The target was an antitoxin Xre/MbcA/ParS-like toxin-binding domain-containing protein from Chitinophaga cymbidii.

Target sequence: MEILNHVDKRISKDQLVELKDVICLSYQEIAELLDLTDRTLYLKKSGEVFSVSVSDHLYSLAYLYSSVYRAFMNKARADKWMRRPSKAFRNKTPLALCNTNIGMLAVEEELKRLKMGIY

Starting nanobody (numbered sequentially along the chain): QVQLVESGGGLVQAGGSLRLSCAASGFTISEYETWWYRQAPGKEREWVAAIYGDDDSTWYADSVKGRFTISRDNAKNTVYLQMNSLKPEDTAVYYCNVFNVSREKNLNIYWGQGTQVTVSA

The predicted pose of the binder on its target:
Amino acid sequence: MEILNHVDKRISKDQLVELKDVICLSYQEIAELLDLTDRTLYLKKSGEVFSVSVSDHLYSLAYLYSSVYRAFMNKARADKWMRRPSKAFRNKTPLALCNTNIGMLAVEEELKRLKMGIY
Amino acid sequence: QVQLVESGGGLVQAGGSLRLSCAASGFTISEYETWWYRQAPGKEREWVAAIYGDDDSTWYADSVKGRFTISRDNAKNTVYLQMNSLKPEDTAVYYCNVFNVSREKNLNIYWGQGTQVTVSA
Repeated sequence: MEILNHVDKRISKDQLVELKDVICLSYQEIAELLDLTDRTLYLKKSGEVFSVSVSDHLYSLAYLYSSVYRAFMNKARADKWMRRPSKAFRNKTPLALCNTNIGMLAVEEELKRLKMGIY
Repeated sequence: QVQLVESGGGLVQAGGSLRLSCAASGFTISEYETWWYRQAPGKEREWVAAIYGDDDSTWYADSVKGRFTISRDNAKNTVYLQMNSLKPEDTAVYYCNVFNVSREKNLNIYWGQGTQVTVSA
């Protein structure tokens, strides 16, 4: 919605639902990343917006996934990579690190290393 | 009003071709990443192809690589999916989606309503 983009840059419930479907997350998974319950997230009504802090987290997550998709040139392999435990992350998945900004930066740095190896 | 309209679906015999269109209004499609998905009855929606707005790079799912080509006509504000060498397993509802996320904290995601493609043996 154009008005939301001009007012406070907050993410609506509807935008969250569209984002989670694009990046293939369940309500439970995206709620965990936001430190919310899946019930709280599910019960939020159409048109309601999240706090600035939660909205900023969602923007960062979306931006990271866009970078991952571009790096893999294949959405299915990119989605699989986000869910594969690796030694680089002490056997956590890249997705598991996305609950913090520092974790998302670590995922981005590992992505850069993979791009250099792929070339 | 922001709108995406898919068209070009239909019934075609195996080995045939179709071109799908995703026409945008209310925004400039070249500023967005445009993605094609498809969903067959009883199956999960799967990604098919993408074209990125900033460098026009294109990506394809393994199942369609070499047979499908995504392209964009900026003058018509439209993205196309050229589908050649169609197989019965390509039968699905095809959806276009645009995705834009920016450092200025924009997050815009829009879906079309879909167009049916049916490939007979």

All structures and effects on binding were computed, and none was tested experimentally.

Trial 1 introduced Y52S, F99L, V101P and R103L into the starting binder. Y52 had hydrogen-bonded to the target's R70 backbone, while in CDR3, F99 had contacted target V22 and S66, V101 target A62 and Y63, and R103 target Y63. The variant was predicted to bind far less avidly than the parent. It could not be placed reliably on the target, and no single mutation could be blamed.

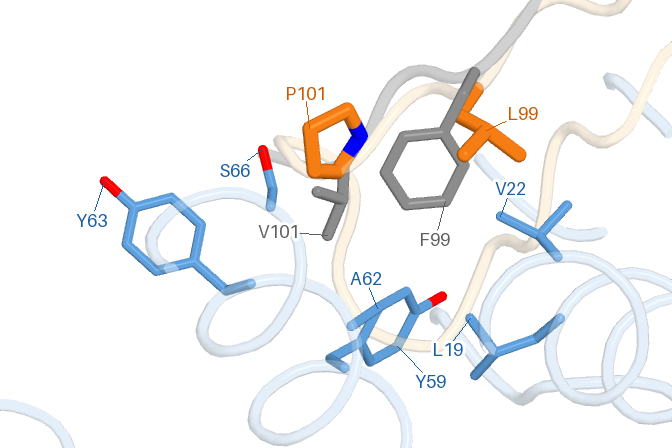
Binder V101P and F99L, overlaid on the parent's pose near target V22, A62, Y63 and S66, with old side chains gray, new ones orange and target residues blue. Here and below, any dashes link polar atoms that lie close in one sampled model; the discussion ignores those that don't recur across predictions.

Trial 2 combined E33I, Y52L, V101I and N108R. Binder E33 had formed a salt bridge with target R70, beside Y52; V101 had rested on target A62 and Y63, and N108 had no stable partner. What the set did, basically, was sharply reduce predicted binding. No dependable pose emerged, perhaps partly because isoleucine and leucine could not supply the polar bonds to R70.

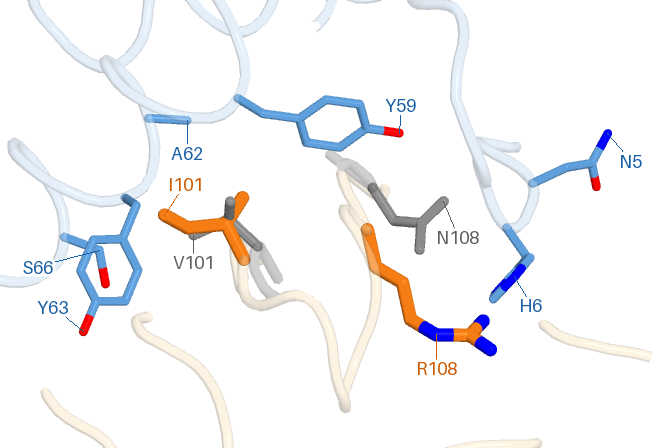
Binder V101I and N108R, with target N5, H6, A62 and Y63.

Trial 3 paired D56G, at a CDR2 position without lasting contacts, with K105R in CDR3. K105 had lain against target K9 and Y59 and formed a salt bridge with the target's own D56. The pair in the binder: likely on par with the parent, which was retained. R105 kept the salt bridge and reached target H6, suggesting that either positive side chain suited this spot.

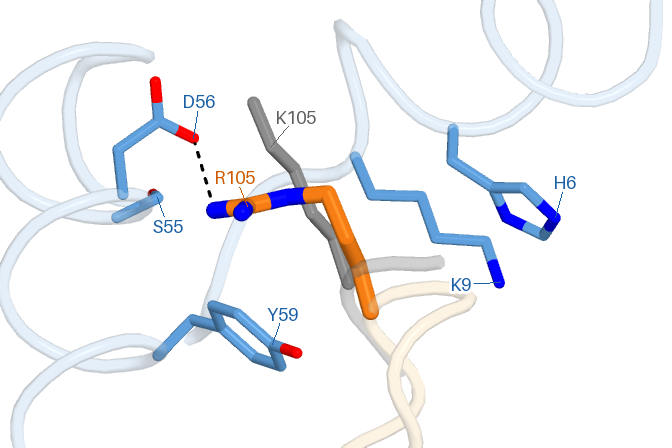
Binder K105R, with target H6, K9, D56 and Y59.

Trial 4 tried W59Y and K105D. Binder W59, in CDR2, had leaned on target M73, and K105 had paired with target D56. The variant was expected to bind less avidly than the parent. The tyrosine still reached M73, but D105 lost the salt bridge, and its neighbors R103 and E104 lost hydrogen bonds. Putting one acid near another was a plausible cause, though the mutations were not separated.

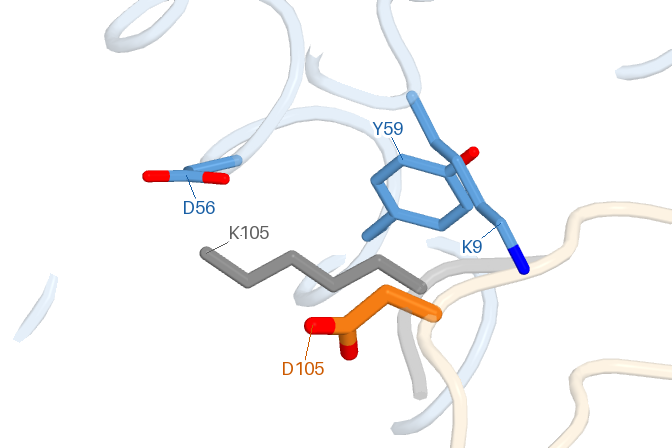
Binder K105D, with target K9, D56 and Y59.

Trial 5 made E33D, K105R, N108L and I109V. Binder E33 and K105 had paired with target R70 and D56, respectively; N108 had no regular contact, and I109 had covered target E18, L19 and V22. Their net effect was to boost predicted binding, and the variant became the parent. Both salt bridges survived, and R105 also hydrogen-bonded to the target's D56 backbone. V109 gave up V22, while binder W111 now bonded to target E18 through its backbone. This trial alone could not apportion the credit.

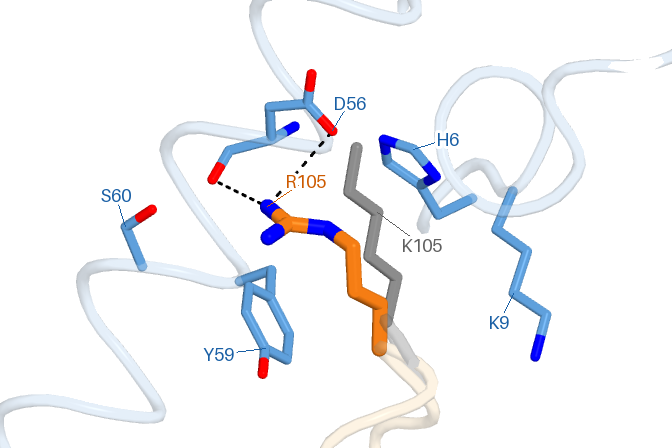
Binder K105R, with target K9, D56, Y59 and S60.

Trial 6 tested E104R, at a CDR3 residue that had only grazed target K9. E104R in the binder: likely a far poorer binder than the parent. The arginine just brushed target H6, and binder Y52 lost a hydrogen bond to the target's Y69 backbone. Positive charge near K9 may have been unfavorable, but the contacts hardly explained so large a drop.

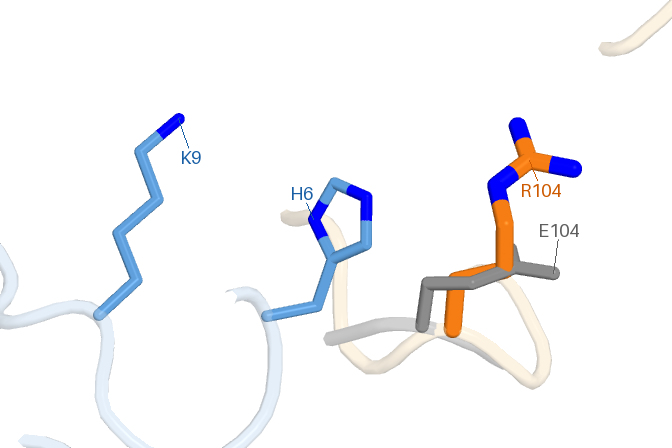
Binder E104R, with target H6 and K9.

Trial 7 restored isoleucine with V109I, where the binder's valine had sat on target E18 and L19. The variant was predicted to bind less avidly than the parent. I109 touched the same residues, but binder W111 lost its hydrogen bonds and packing with E18. The smaller valine probably left room for W111 to settle against that helix.

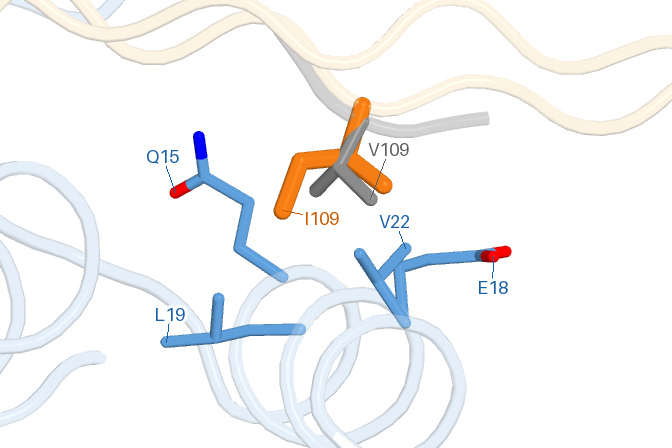
Binder V109I, with target Q15, E18, L19 and V22.

Trial 8 made S102M at a CDR3 position with no persistent target contact. What S102M did was greatly reduce modeled binding. Methionine found no partner, the pose shifted, and binder R105 and W111 lost hydrogen bonds to target D56 and E18. The small, polar serine may have helped maintain the loop's shape.

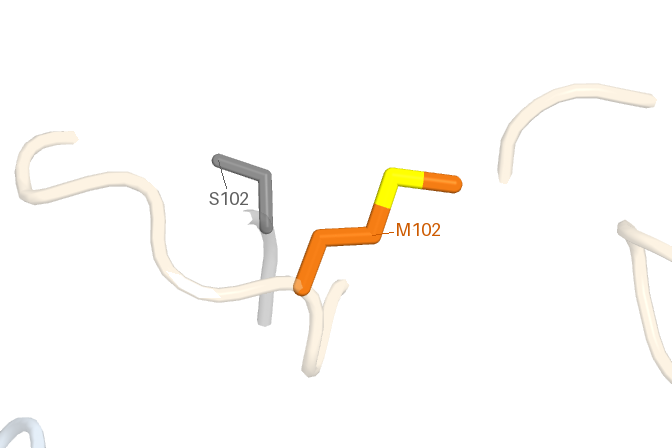
Binder S102M, with no target residue close enough to draw.

Trial 9 tested V101I alone, where the binder's valine had nestled against target A62 and Y63. V101I in the binder: likely a much weaker binder than the parent. The pose moved, I101 only skimmed target S66, and binder R105 lost its bond to the target's D56 backbone. The site apparently had no room for even one more carbon.

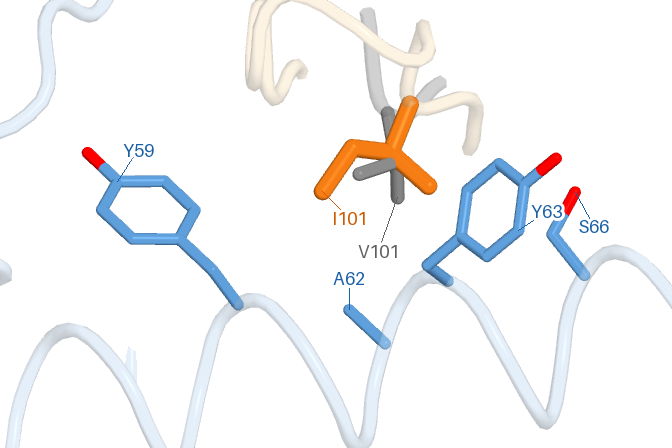
Binder V101I, with target Y59, A62, Y63 and S66.

Trial 10 made N100S in CDR3, where the asparagine had no consistent target contact. The variant was predicted to bind more avidly than the parent and replaced it. Serine made no steady contact either, although binder V109 now reached target Q15. The benefit was presumably indirect, perhaps through the conformation of the loop.

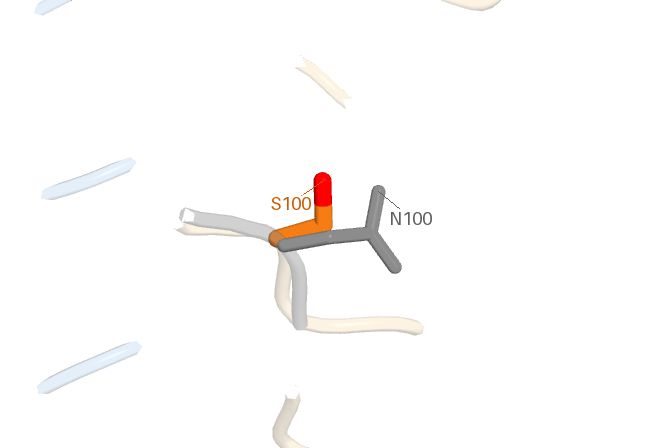
Binder N100S, with no target residue close enough to draw.

Trial 11 combined Y52M in CDR2 with L108F in CDR3. Binder Y52 had lain against target R70, and L108 had grazed target I3. Together they boosted predicted binding, giving a new parent. M52 scarcely reached R70, F108 had no stable partner, and binder V109 lost touch with target Q15 and L19, so the contacts did not explain the gain.

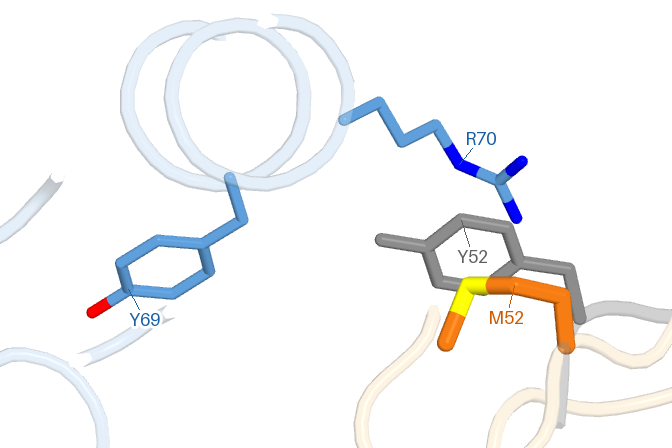
Binder Y52M, with target Y69 and R70.

Trial 12 introduced D54P, N97R, V101W and E104K. Binder D54 had formed a salt bridge with target R70, and N97 had brushed target V22. V101 had fitted among target Y59, A62, Y63 and S66, and E104 had bonded through its backbone to target H6. The set in the binder: likely far poorer at binding than the parent. R97 gained salt bridges with target E18 and D21, and K104 with target E2, but P54 lost the one with R70. W101 spread onto target V22, I23 and Y69 while binder F99 lost much of its packing, suggesting that the tryptophan crowded it out.

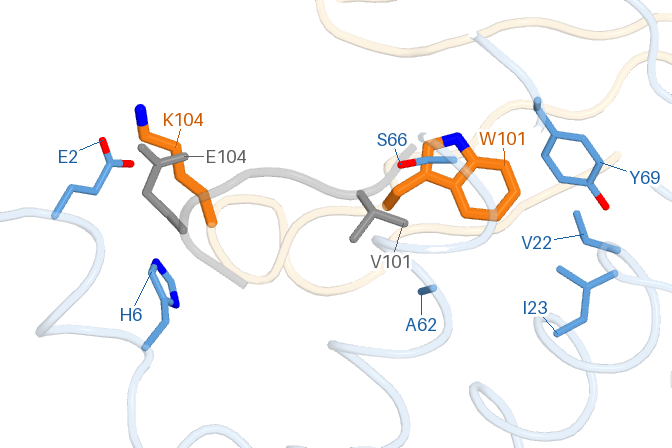
Binder V101W and E104K, with target E2, H6, V22, I23, S66 and Y69.

Trial 13 paired W59L with F99Q. Binder W59 had covered target Y69, R70 and M73, and F99 had spanned target L19, V22, A62, S66 and Y69. The variant was expected to bind far less avidly than the parent. The complex had no trustworthy pose, probably because a smaller leucine and a polar glutamine could not replace aromatic rings on this largely nonpolar surface.

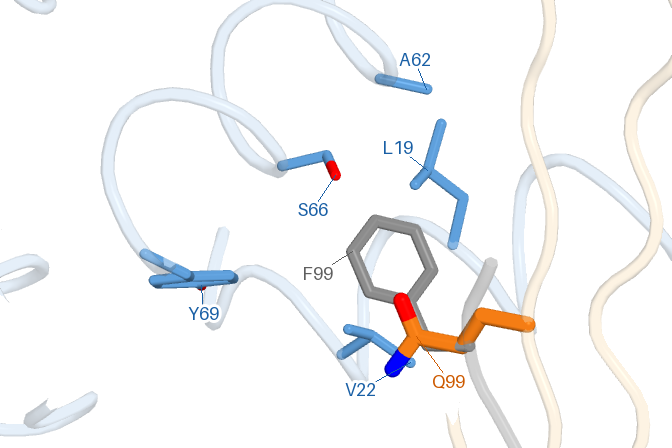
Binder F99Q, with target L19, V22, A62, S66 and Y69.

Trial 14 tried W59M and N97L, replacing the binder's tryptophan on target Y69, R70 and M73 and its asparagine at the edge of target V22. What the pair did was cut predicted binding steeply. L97 pressed against V22, but M59 kept only M73, and binder D62 lost a salt bridge with target R77. Methionine probably lacked the breadth of the indole ring, though its effect was not isolated.

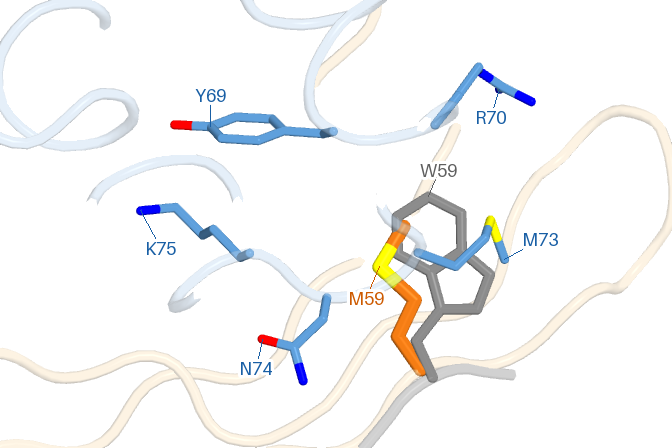
Binder W59M, with target Y69, R70 and M73.

Trial 15 made N97L, E104V, L107K and Y110F in CDR3. N97 and Y110 had lightly touched target V22 and E18, respectively, and E104 had contacted target H6. L107 had rested on target L19, with its backbone bonded to target Q15. These mutations in the binder: likely a far poorer binder than the parent. The pose shifted, K107 touched only Q15, V104 left H6, and binder R105 lost target D56 and Y59. Lysine may have been a poor match for the hydrophobic L19.

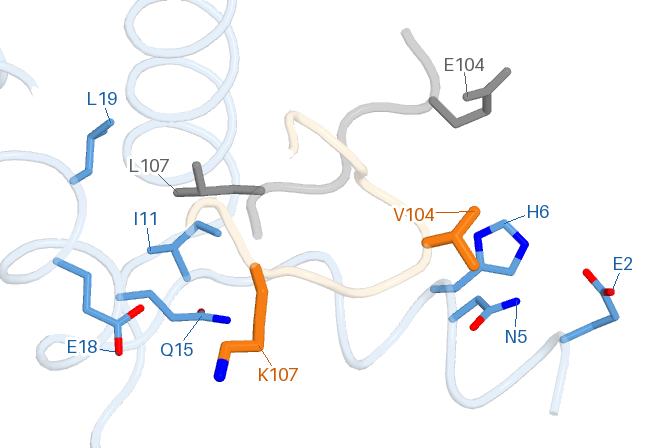
Binder L107K and E104V, with target N5, H6, Q15 and L19.

Trial 16 tested V101L, at the binder valine enclosed by target Y59, A62, Y63 and S66. The variant was predicted to bind far less avidly than the parent. L101 made only glancing contact with Y63 and S66, binder W59 lost target Y69 and R70, and binder D62 lost target R77. Like isoleucine, leucine seemed too large for the site.

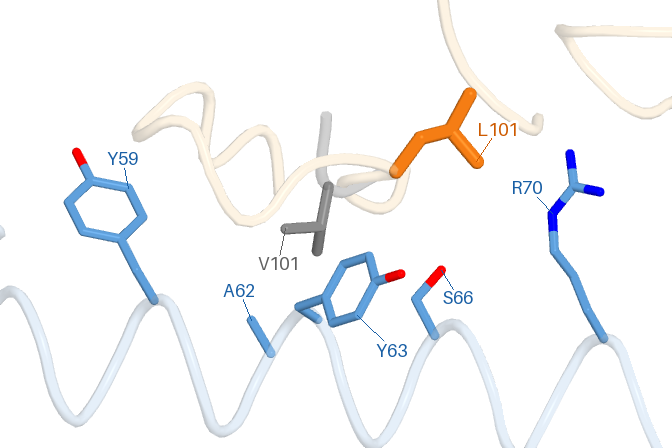
Binder V101L, with target Y59, A62, Y63 and S66.

The best design came from trial 11 and carried E33D, Y52M, N100S, K105R, N108F and I109V. It was predicted to bind far better than the starting nanobody, with a confidently modeled interface.

Final sequence: QVQLVESGGGLVQAGGSLRLSCAASGFTISEYDTWWYRQAPGKEREWVAAIMGDDDSTWYADSVKGRFTISRDNAKNTVYLQMNSLKPEDTAVYYCNVFSVSRERNLFVYWGQGTQVTVSA

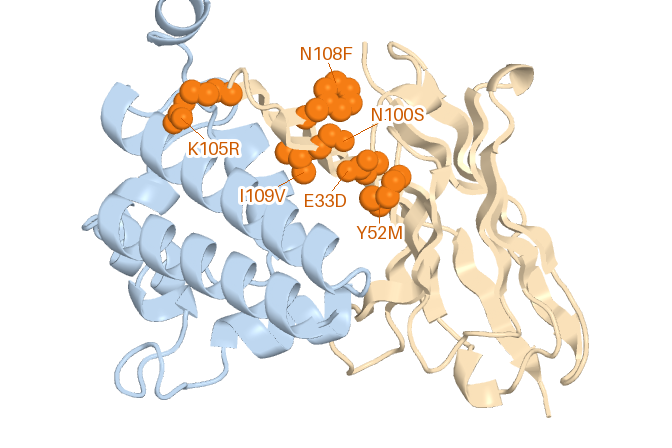
The final complex, with the target pale blue, the binder pale orange and side chains that differ from the start as orange spheres.

The predictions favored a closely fitted, hydrophobic center: valine at binder position 101 against target Y59, A62, Y63 and S66, and aromatic F99 and W59 on either side of target Y69. Binder L107 lay on target L19, and a small V109 accompanied W111 along target E18. Around these, the favored design had complementary charges: binder D33 and D54 at target R70, D62 at target R77, and R105 at target D56. Framework Y37 and W47, with W35 from CDR1, covered target K75.

Serine was preferred at binder positions 100 and 102, despite little direct side-chain contact. The clearest changes to avoid were larger residues at 101, 102 or 109 and arginine at 104. Replacing F99 or W59, or putting an acid at 105, also looked unfavorable, though only in combinations. New salt bridges did not rescue predicted binding when the central packing was disturbed.